The starting design was an 85-residue minibinder that laid three helices against dihydrofolate reductase from Fusobacterium.

Target sequence: MKRPEVNIIVCVAKNNLIGDKTPTGNGLLWHSKEELAYYKEKTVGNVVIFGKNTAKYVPIELMKKNRDVIVISSKDNFDEIIDKYKNTDKKIFICGGATVYKAYLEKYPVDNIYISKLKPHVEVSIPSNPLYFPKVEDFGYTVFETKEYQDFIAYTYKKKR

Starting binder: QFSEEVVEALAAFMRARAEFFRARDRGDDDDADEAYAAAQRAGSRLLDALEENLGDDDDAIEDIFYRANPRYFGGSEDDVEEVLQ

Predicted structure:
Amino acid sequence: MKRPEVNIIVCVAKNNLIGDKTPTGNGLLWHSKEELAYYKEKTVGNVVIFGKNTAKYVPIELMKKNRDVIVISSKDNFDEIIDKYKNTDKKIFICGGATVYKAYLEKYPVDNIYISKLKPHVEVSIPSNPLYFPKVEDFGYTVFETKEYQDFIAYTYKKKR
Amino acid sequence: QFSEEVVEALAAFMRARAEFFRARDRGDDDDADEAYAAAQRAGSRLLDALEENLGDDDDAIEDIFYRANPRYFGGSEDDVEEVLQ
């Protein structure tokens, strides 16, 4: 019996800023076609998981064209989701928001954490009620791979040994 | 170039999104839930119309959804024209 690879994927601005608790538009404080393409490359054909507050701002209908979309609260039973995708080739990507990221970092050993760190030239809107991504090193993850793009630097974190 | 179906669905999507943000900002959870459901229905209608017009050009469809999403669009003829250019 094969369990799916479980990943976190996130884009952060300066100081690990990820969003606004009271968003405008699609819930992002920035726009990068290049980072969106990277996100799509990782997630298409796979499973994406959103917290229910974040799900209200993202284009769920569009994502469902080529991804399995699951909307959860941070206290839902993640093991049931894992069981649903056992013996499939699909990977699971936890896509936020802030509460969901923290809950899974604390309770579940994630295979990869993909962090896109925006470069300073990418314009970032000022949040009214900012949300931040945790420092993954505090949970035992270290940088495994780095790749530079025009708008961002892509980091892959894995658990130590 | 775009069908009347696309124009109408895009306007409906923008209106529903605008109503969602207004209800959220008022703290009216019932109105916000209703507007969110309306936005989901209009988004599905828009997606179907765009697929009929553009086929499987997923990049073009996605671009229109992204450009239509800002809260400041209310679904006017000018708003629709701006997004579809």
């Amino acid at each position: 019996m094969k369990r799916p690879e479980v990943n976190i994927i996130v884009c952060v601005a300066k100081n690990n800023l990820i969003g606004d608790k009271t968003p405008t538009g699609n819930g992002l404080l920035w726009h990068s076609k290049e980072e969106l393409a990277y996100y799509k490359e990782k997630t298409v054909g796979n499973v994406v998981i959103f917290g229910k507050n974040t799900a209200k701002y993202v284009p769920i209908e569009l994502m469902k064209k080529n991804r399995d979309v699951i909307v959860i609260s941070s206290k839902d039973n993640f093991d049931e989701i894992i069981d649903k995708y056992k013996n499939t080739d699909k990977k699971i990507f936890i896509c936020g928001g802030a509460t969901v990221y923290k809950a899974y970092l604390e309770k579940y050993p994630v295979d990869n954490i993909y962090i896109s760190k925006l470069k300073p030239h990418v314009e970032v809107s000022i949040p009214s009620n900012p949300l931040y991504f945790p420092k993954v090193e505090d949970f035992g993850y270290t940088v495994f791979e780095t790749k530079e793009y025009q708008d961002f630097i892509a980091y892959t974190y894995k658990k130590k040994r | 170039q775009f069908s009347e179906e696309v124009v109408e669905a895009l306007a409906a999507f923008m209106r529903a999104r605008a109503e969602f943000f207004r209800a959220r900002d008022r703290g009216d959870d019932d109105d916000a839930d209703e507007a969110y459901a309306a936005a989901q229905r209009a988004g599905s209608r828009l997606l179907d119309a765009l697929e009929e017009n553009l086929g499987d050009d997923d990049d073009a469809i996605e671009d229109i959804f992204y450009r239509a999403n800002p809260r400041y669009f209310g679904g006017s003829e000018d708003d629709v024209e701006e997004v579809l250019q």

All structures, and all judgments of whether a mutation helped or hurt binding, were computed rather than measured.

Binder helix 1 brought R17, F20, F21 and R24 to the target's T22–G25 stretch and Y57. On helix 2, Y36 rested against target K56, and L47 against target L62 and K65. Helix 3 put F65 on target L62 and Y66 on target H31, while acidic binder residues paired with target K33, K40 and K65. Each mutant was made from the best design so far, called the parent, and compared with it.

## Mutant 1: L47Q/F65I

L47Q/F65I was likely a setback, and the parent stayed. Both original side chains had leaned on target L62, with binder L47 also reaching target K65. The mutant could not be placed reliably, but a polar glutamine and a smaller, branched isoleucine plausibly covered that leucine less well.

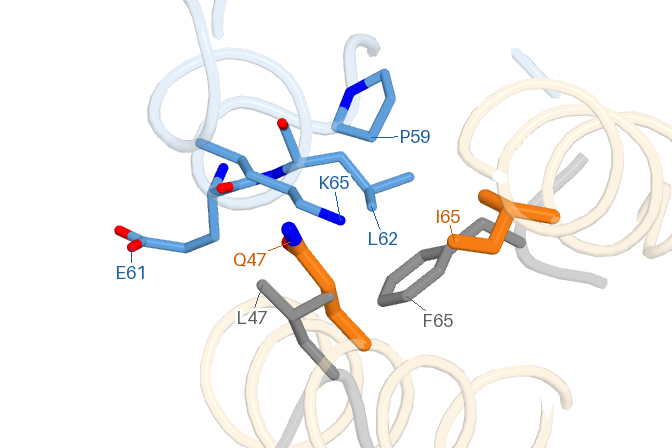
L47Q/F65I near target P59, E61, L62 and K65, with old side chains gray, new ones orange and target residues blue. Throughout, dashed lines are the polar contacts of just the one model drawn; a bond that most other predictions lack is treated as absent in the text.

## Mutant 2: R17L/Q40K

The R17L/Q40K variant was predicted to leave the binder less able to bind, and was dropped. Binder R17 had donated a hydrogen bond to the backbone of target G25, which a leucine side chain cannot do. Binder Q40 had only grazed target E61. No dependable pose emerged to show whether lysine could reach that acid.

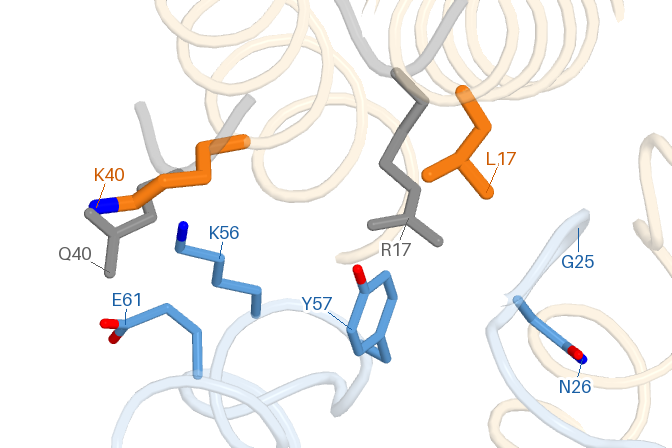
R17L/Q40K with target G25, N26, K56, Y57 and E61.

## Mutant 3: Y36D/N69F

Our calculations indicated that Y36D/N69F strongly favored complex formation, and it became the parent. Binder N69 had merely brushed target G25 and N26, whereas F69 lay against target Y57, V58 and P59, a nonpolar surface well suited to a phenyl ring. Binder D36 kept the tyrosine's contact with target K56 and brought a complementary charge, although no salt bridge appeared between them.

The binder also shifted. Its F21 traded target T24 and Y57 for N26, and its R24 gained contact with target T24 and a hydrogen bond to the G25 backbone. The new ring is an attractive explanation, but the two mutations were not separated.

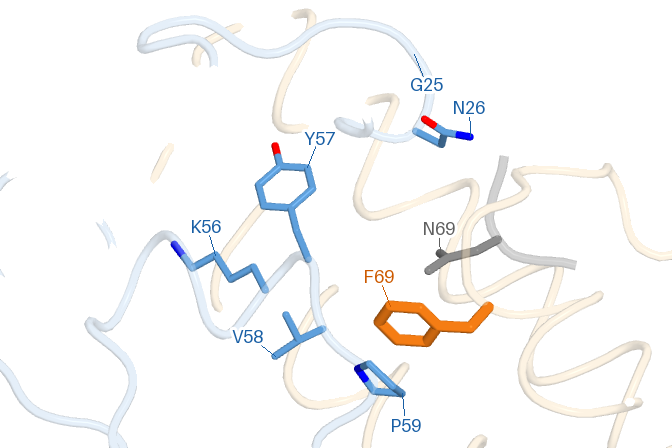
N69F beside target G25, N26, Y57, V58 and P59.

## Mutant 4: F20M/Q40F

F20M/Q40F was classed as sharply lowering predicted affinity, and was discarded. In the parent, binder F20 lay across target K56 and Y57, while Q40 hardly reached target E61. The mutant had no trustworthy pose. Flexible methionine may have been a poor substitute for the flat ring, and phenylalanine an awkward neighbor for the acid.

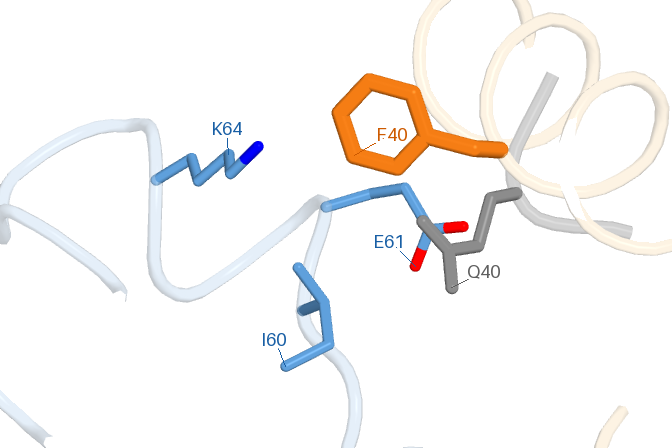
Q40F near target I60, E61 and K64.

## Mutant 5: D36Y/F69H

The modelled binding of D36Y/F69H fell far short of the parent's, so D36 and F69 stayed. The restored tyrosine still touched target K56. Binder H69 met target N26 and P59 but left Y57 and V58, suggesting that a smaller, more polar ring suited this patch poorly. Among other changes, binder Y66 moved from target L62 to H31, and binder R17 lost a hydrogen bond to the target K56 backbone.

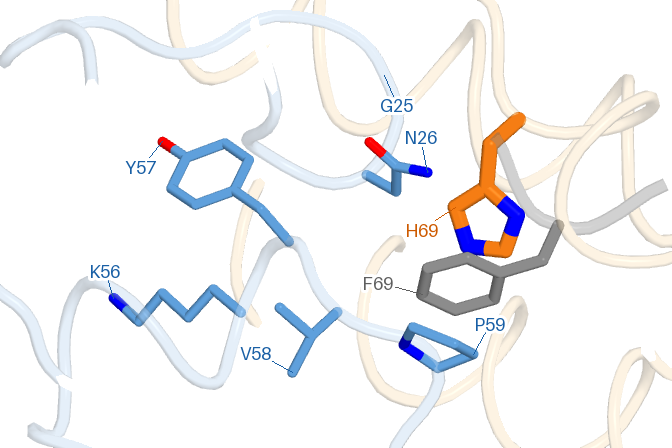
F69H among target N26, Y57, V58 and P59.

## Mutant 6: F20E/Q40A

F20E/Q40A was likely a major setback and was not kept. No convincing complex was found. Glutamate might seem a good partner for target K56, but binder F20 had also covered target Y57, and a charge probably could not replace that packing. Alanine meanwhile removed the amide near target E61.

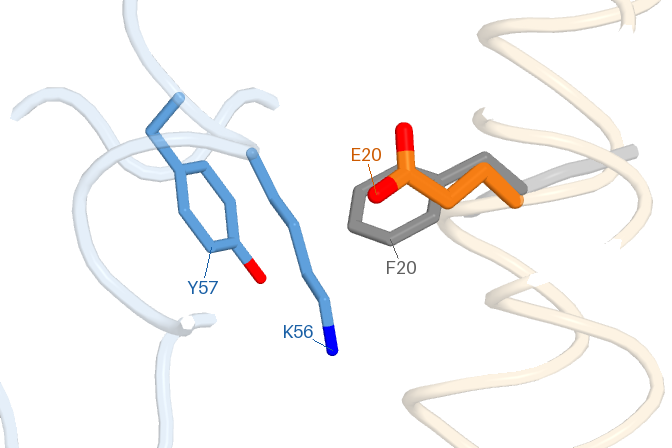
F20E laid onto the parent's pose, beside target K56 and Y57.

## Mutant 7: S44N/L47Y

The S44N/L47Y variant was expected to bind much less well, leaving the parent in place. Binder N44 only skimmed target E61 and K65, adding little to serine's faint contact. Binder Y47 retained target L62 and K65 but lost leucine's contact with E61. The pose shifted, parting binder F20 from target Y57 and costing target K56 both its salt bridge to binder D33 and its contact with D36. The bulkier tyrosine may have levered the helices out of position.

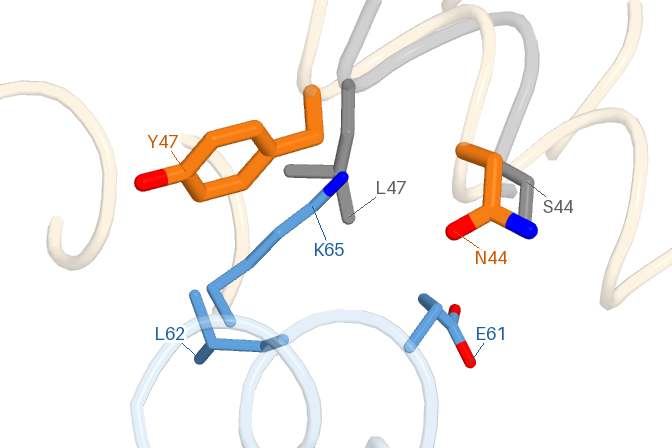
S44N/L47Y facing target E61, L62 and K65.

## Mutant 8: F20Y/Q40R

Our calculations indicated that F20Y/Q40R disfavored the complex, and it was set aside. Locally it looked good. Binder Y20 kept the ring's packing and added a hydrogen bond to target Y57, while R40 formed a salt bridge with target E61 and hydrogen bonds to the backbone of target A55, K56 and V58. However, binder F21 and R24 lost contacts with the target's T24–N26 loop. That loss, or the cost of burying polar groups, may have outweighed the gains; the contacts alone do not settle it.

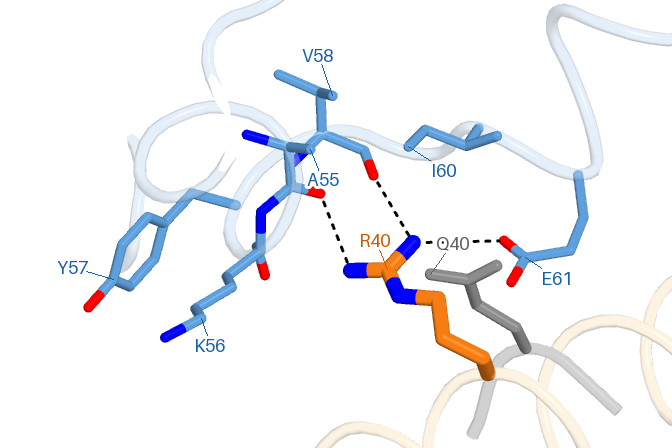
Q40R with target A55, K56, V58 and E61.

## Mutant 9: A39F/F65E

A39F/F65E was predicted to be strongly affinity-lowering and went no further. Binder F65 had covered target P59, E61 and L62, so glutamate would put a negative charge beside an acid and two nonpolar residues. Phenylalanine at binder position 39 added bulk where alanine had scarcely met target E61. Without a reliable pose, either could have been responsible.

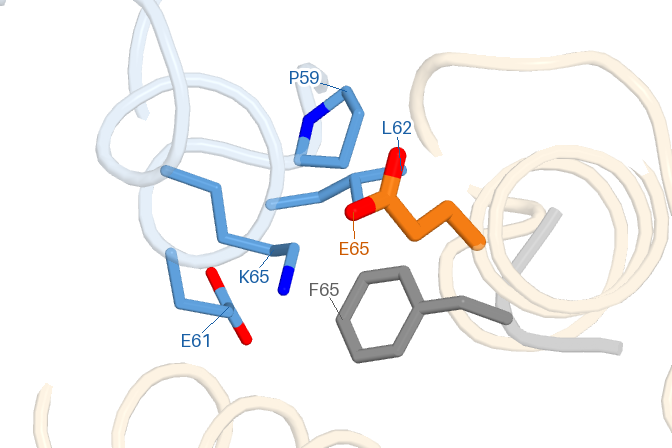
F65E laid onto the parent's pose, near target P59, E61, L62 and K65.

## Mutant 10: F65A/Y66G

In predicted binding, F65A/Y66G badly underperformed the parent, which was retained. The two binder rings had together covered target L36, P59, E61 and L62, and the mutant found no settled pose. Removing both presumably emptied much of the hydrophobic interface, and glycine may also have loosened helix 3.

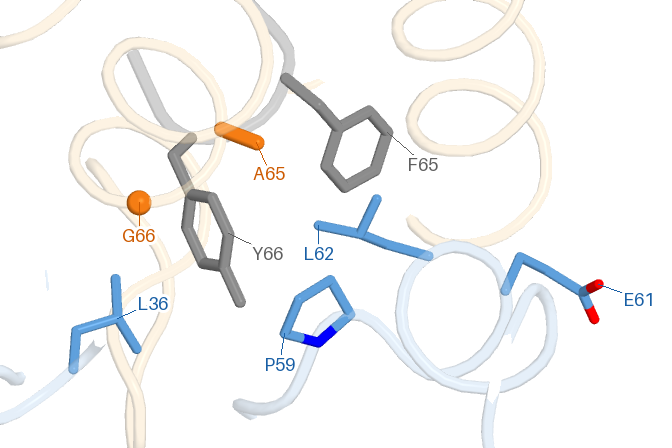
F65A/Y66G opposite target L36, P59, E61 and L62.

## Mutant 11: D36Q/E62Q

D36Q/E62Q was likely a large step backward, and both acids stayed. Binder Q36 still touched target K56, and Q62 still touched target L62, but the packing and salt bridge between binder E62 and target K40 were gone. Binder R17 and R24 also lost hydrogen bonds to the target backbone. Neutralizing two acids that faced lysines probably weakened the charge complementarity.

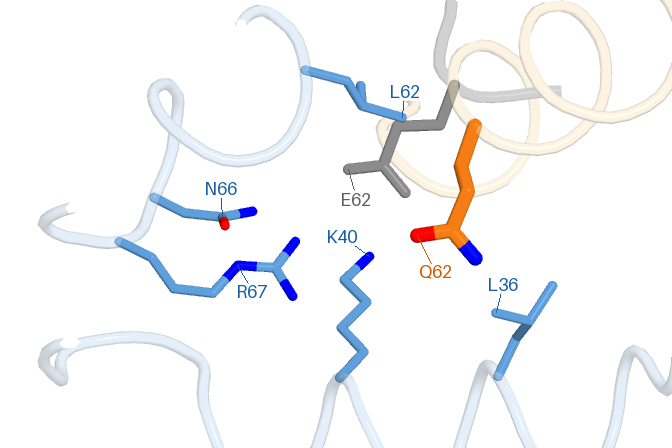
E62Q near target L36, K40 and L62.

## Mutant 12: F69I/Y72L

The F69I/Y72L variant was computed to leave the binder far less able to bind, and was rejected. Binder F69 had rested on target Y57, V58 and P59, and Y72 on target G25 and N26. The mutant's placement was uncertain. Isoleucine is hydrophobic but may have lacked the ring's reach, though its effect could not be separated from that of Y72L.

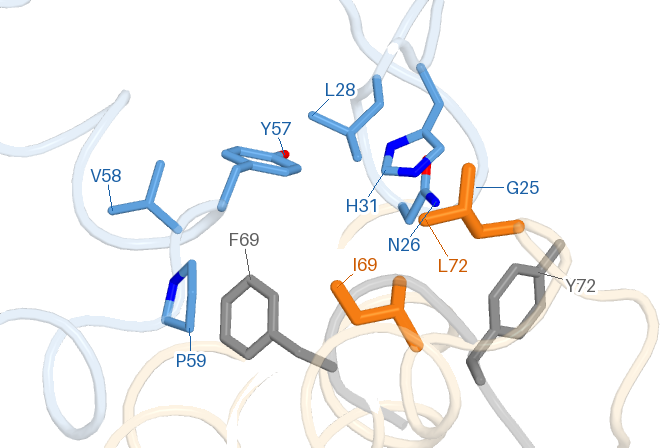
F69I/Y72L with target G25, N26, Y57, V58 and P59.

## Mutant 13: S44R/F69H

By our calculations, S44R/F69H worked against complex formation, so the parent stood. Binder R44 made a salt bridge to target E61, which serine had only grazed. Binder H69, however, held target Y57 alone, giving up V58 and P59, and binder F65 and Y72 lost target E61 and G25 respectively. Histidine again covered only part of the patch, a plausible cause of the decline.

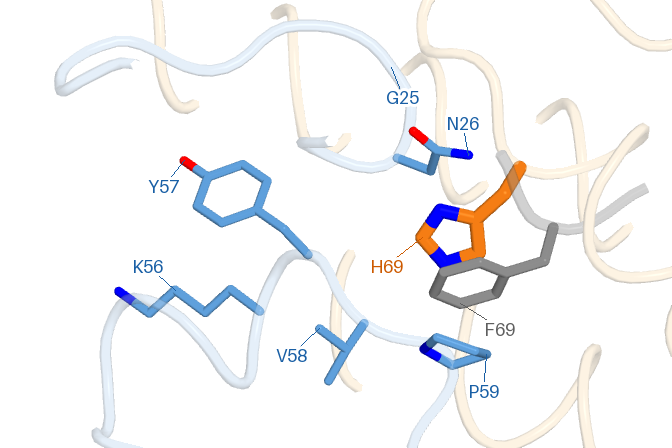
F69H beside target Y57, V58 and P59.

## Mutant 14: P70N/Y72E

P70N/Y72E was classed as greatly enhancing predicted affinity and became the parent. Binder N70 kept the backbone hydrogen bond to target N26 but lost proline's packing against target N26 and L28. Binder E72 touched target G25 and N26 as tyrosine had, and binder R17 lost its bond to the target K56 backbone.

These contacts do not explain the gain. Replacing proline may have relaxed the end of helix 3, or an extra acid may have suited this lysine-rich face.

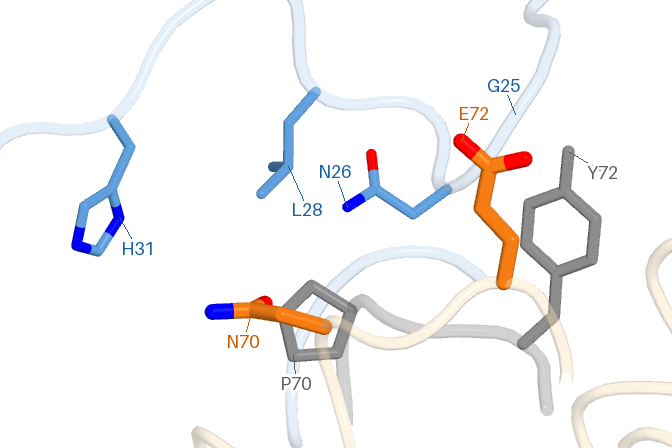
P70N/Y72E alongside target G25, N26, L28 and H31.

## Mutant 15: E19D/S44R

The modelled binding of E19D/S44R roughly paralleled the parent's, and neither mutation was adopted. Binder position 19 made no lasting target contact with either acid. Binder R44 again paired with target E61, and binder D58 gained a salt bridge to target K65, but binder F65 again lost target E61. Arginine may simply have exchanged one contact with that glutamate for another.

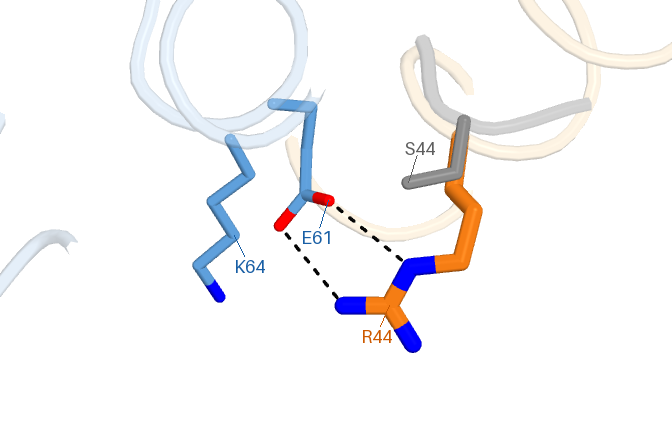
S44R near target E61 and K64.

## The final design

The best design was mutant 14, which carried Y36D/N69F/P70N/Y72E and was predicted to bind far better than the start, in a confidently modelled pose.

Final binder: QFSEEVVEALAAFMRARAEFFRARDRGDDDDADEADAAAQRAGSRLLDALEENLGDDDDAIEDIFYRAFNREFGGSEDDVEEVLQ

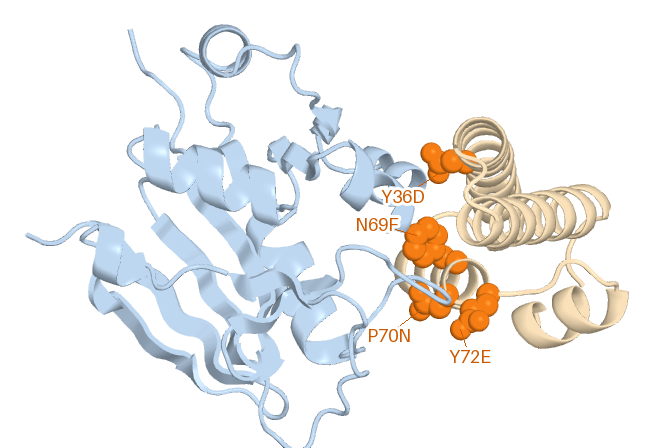
The final complex, with the target pale blue, the binder pale orange and the side chains of Y36D/N69F/P70N/Y72E as orange spheres.

The predictions favored a hydrophobic, largely aromatic center over the target's K56–L62 stretch. Binder F20 covered target K56 and Y57, binder F69 covered target Y57 through P59, and binder L47, F65 and Y66 gathered around target L62. Around this center they favored acids facing lysines: binder D33 and D36 at target K56, E51 at target K65, and E62 at target K40. The target's T24–N26 loop was held by binder F21, R24, E72 and the backbone of N70, with the N70/E72 pair preferred to proline and tyrosine.

Because mutations came in pairs, preferences at single positions remain inferences. The predictions argued against shrinking the central rings or making them polar, replacing binder L47 with a polar or bulkier residue, and neutralizing binder D36 and E62. Mutants that added a salt bridge to target E61 from binder position 40 or 44 lost contacts elsewhere and brought no predicted gain.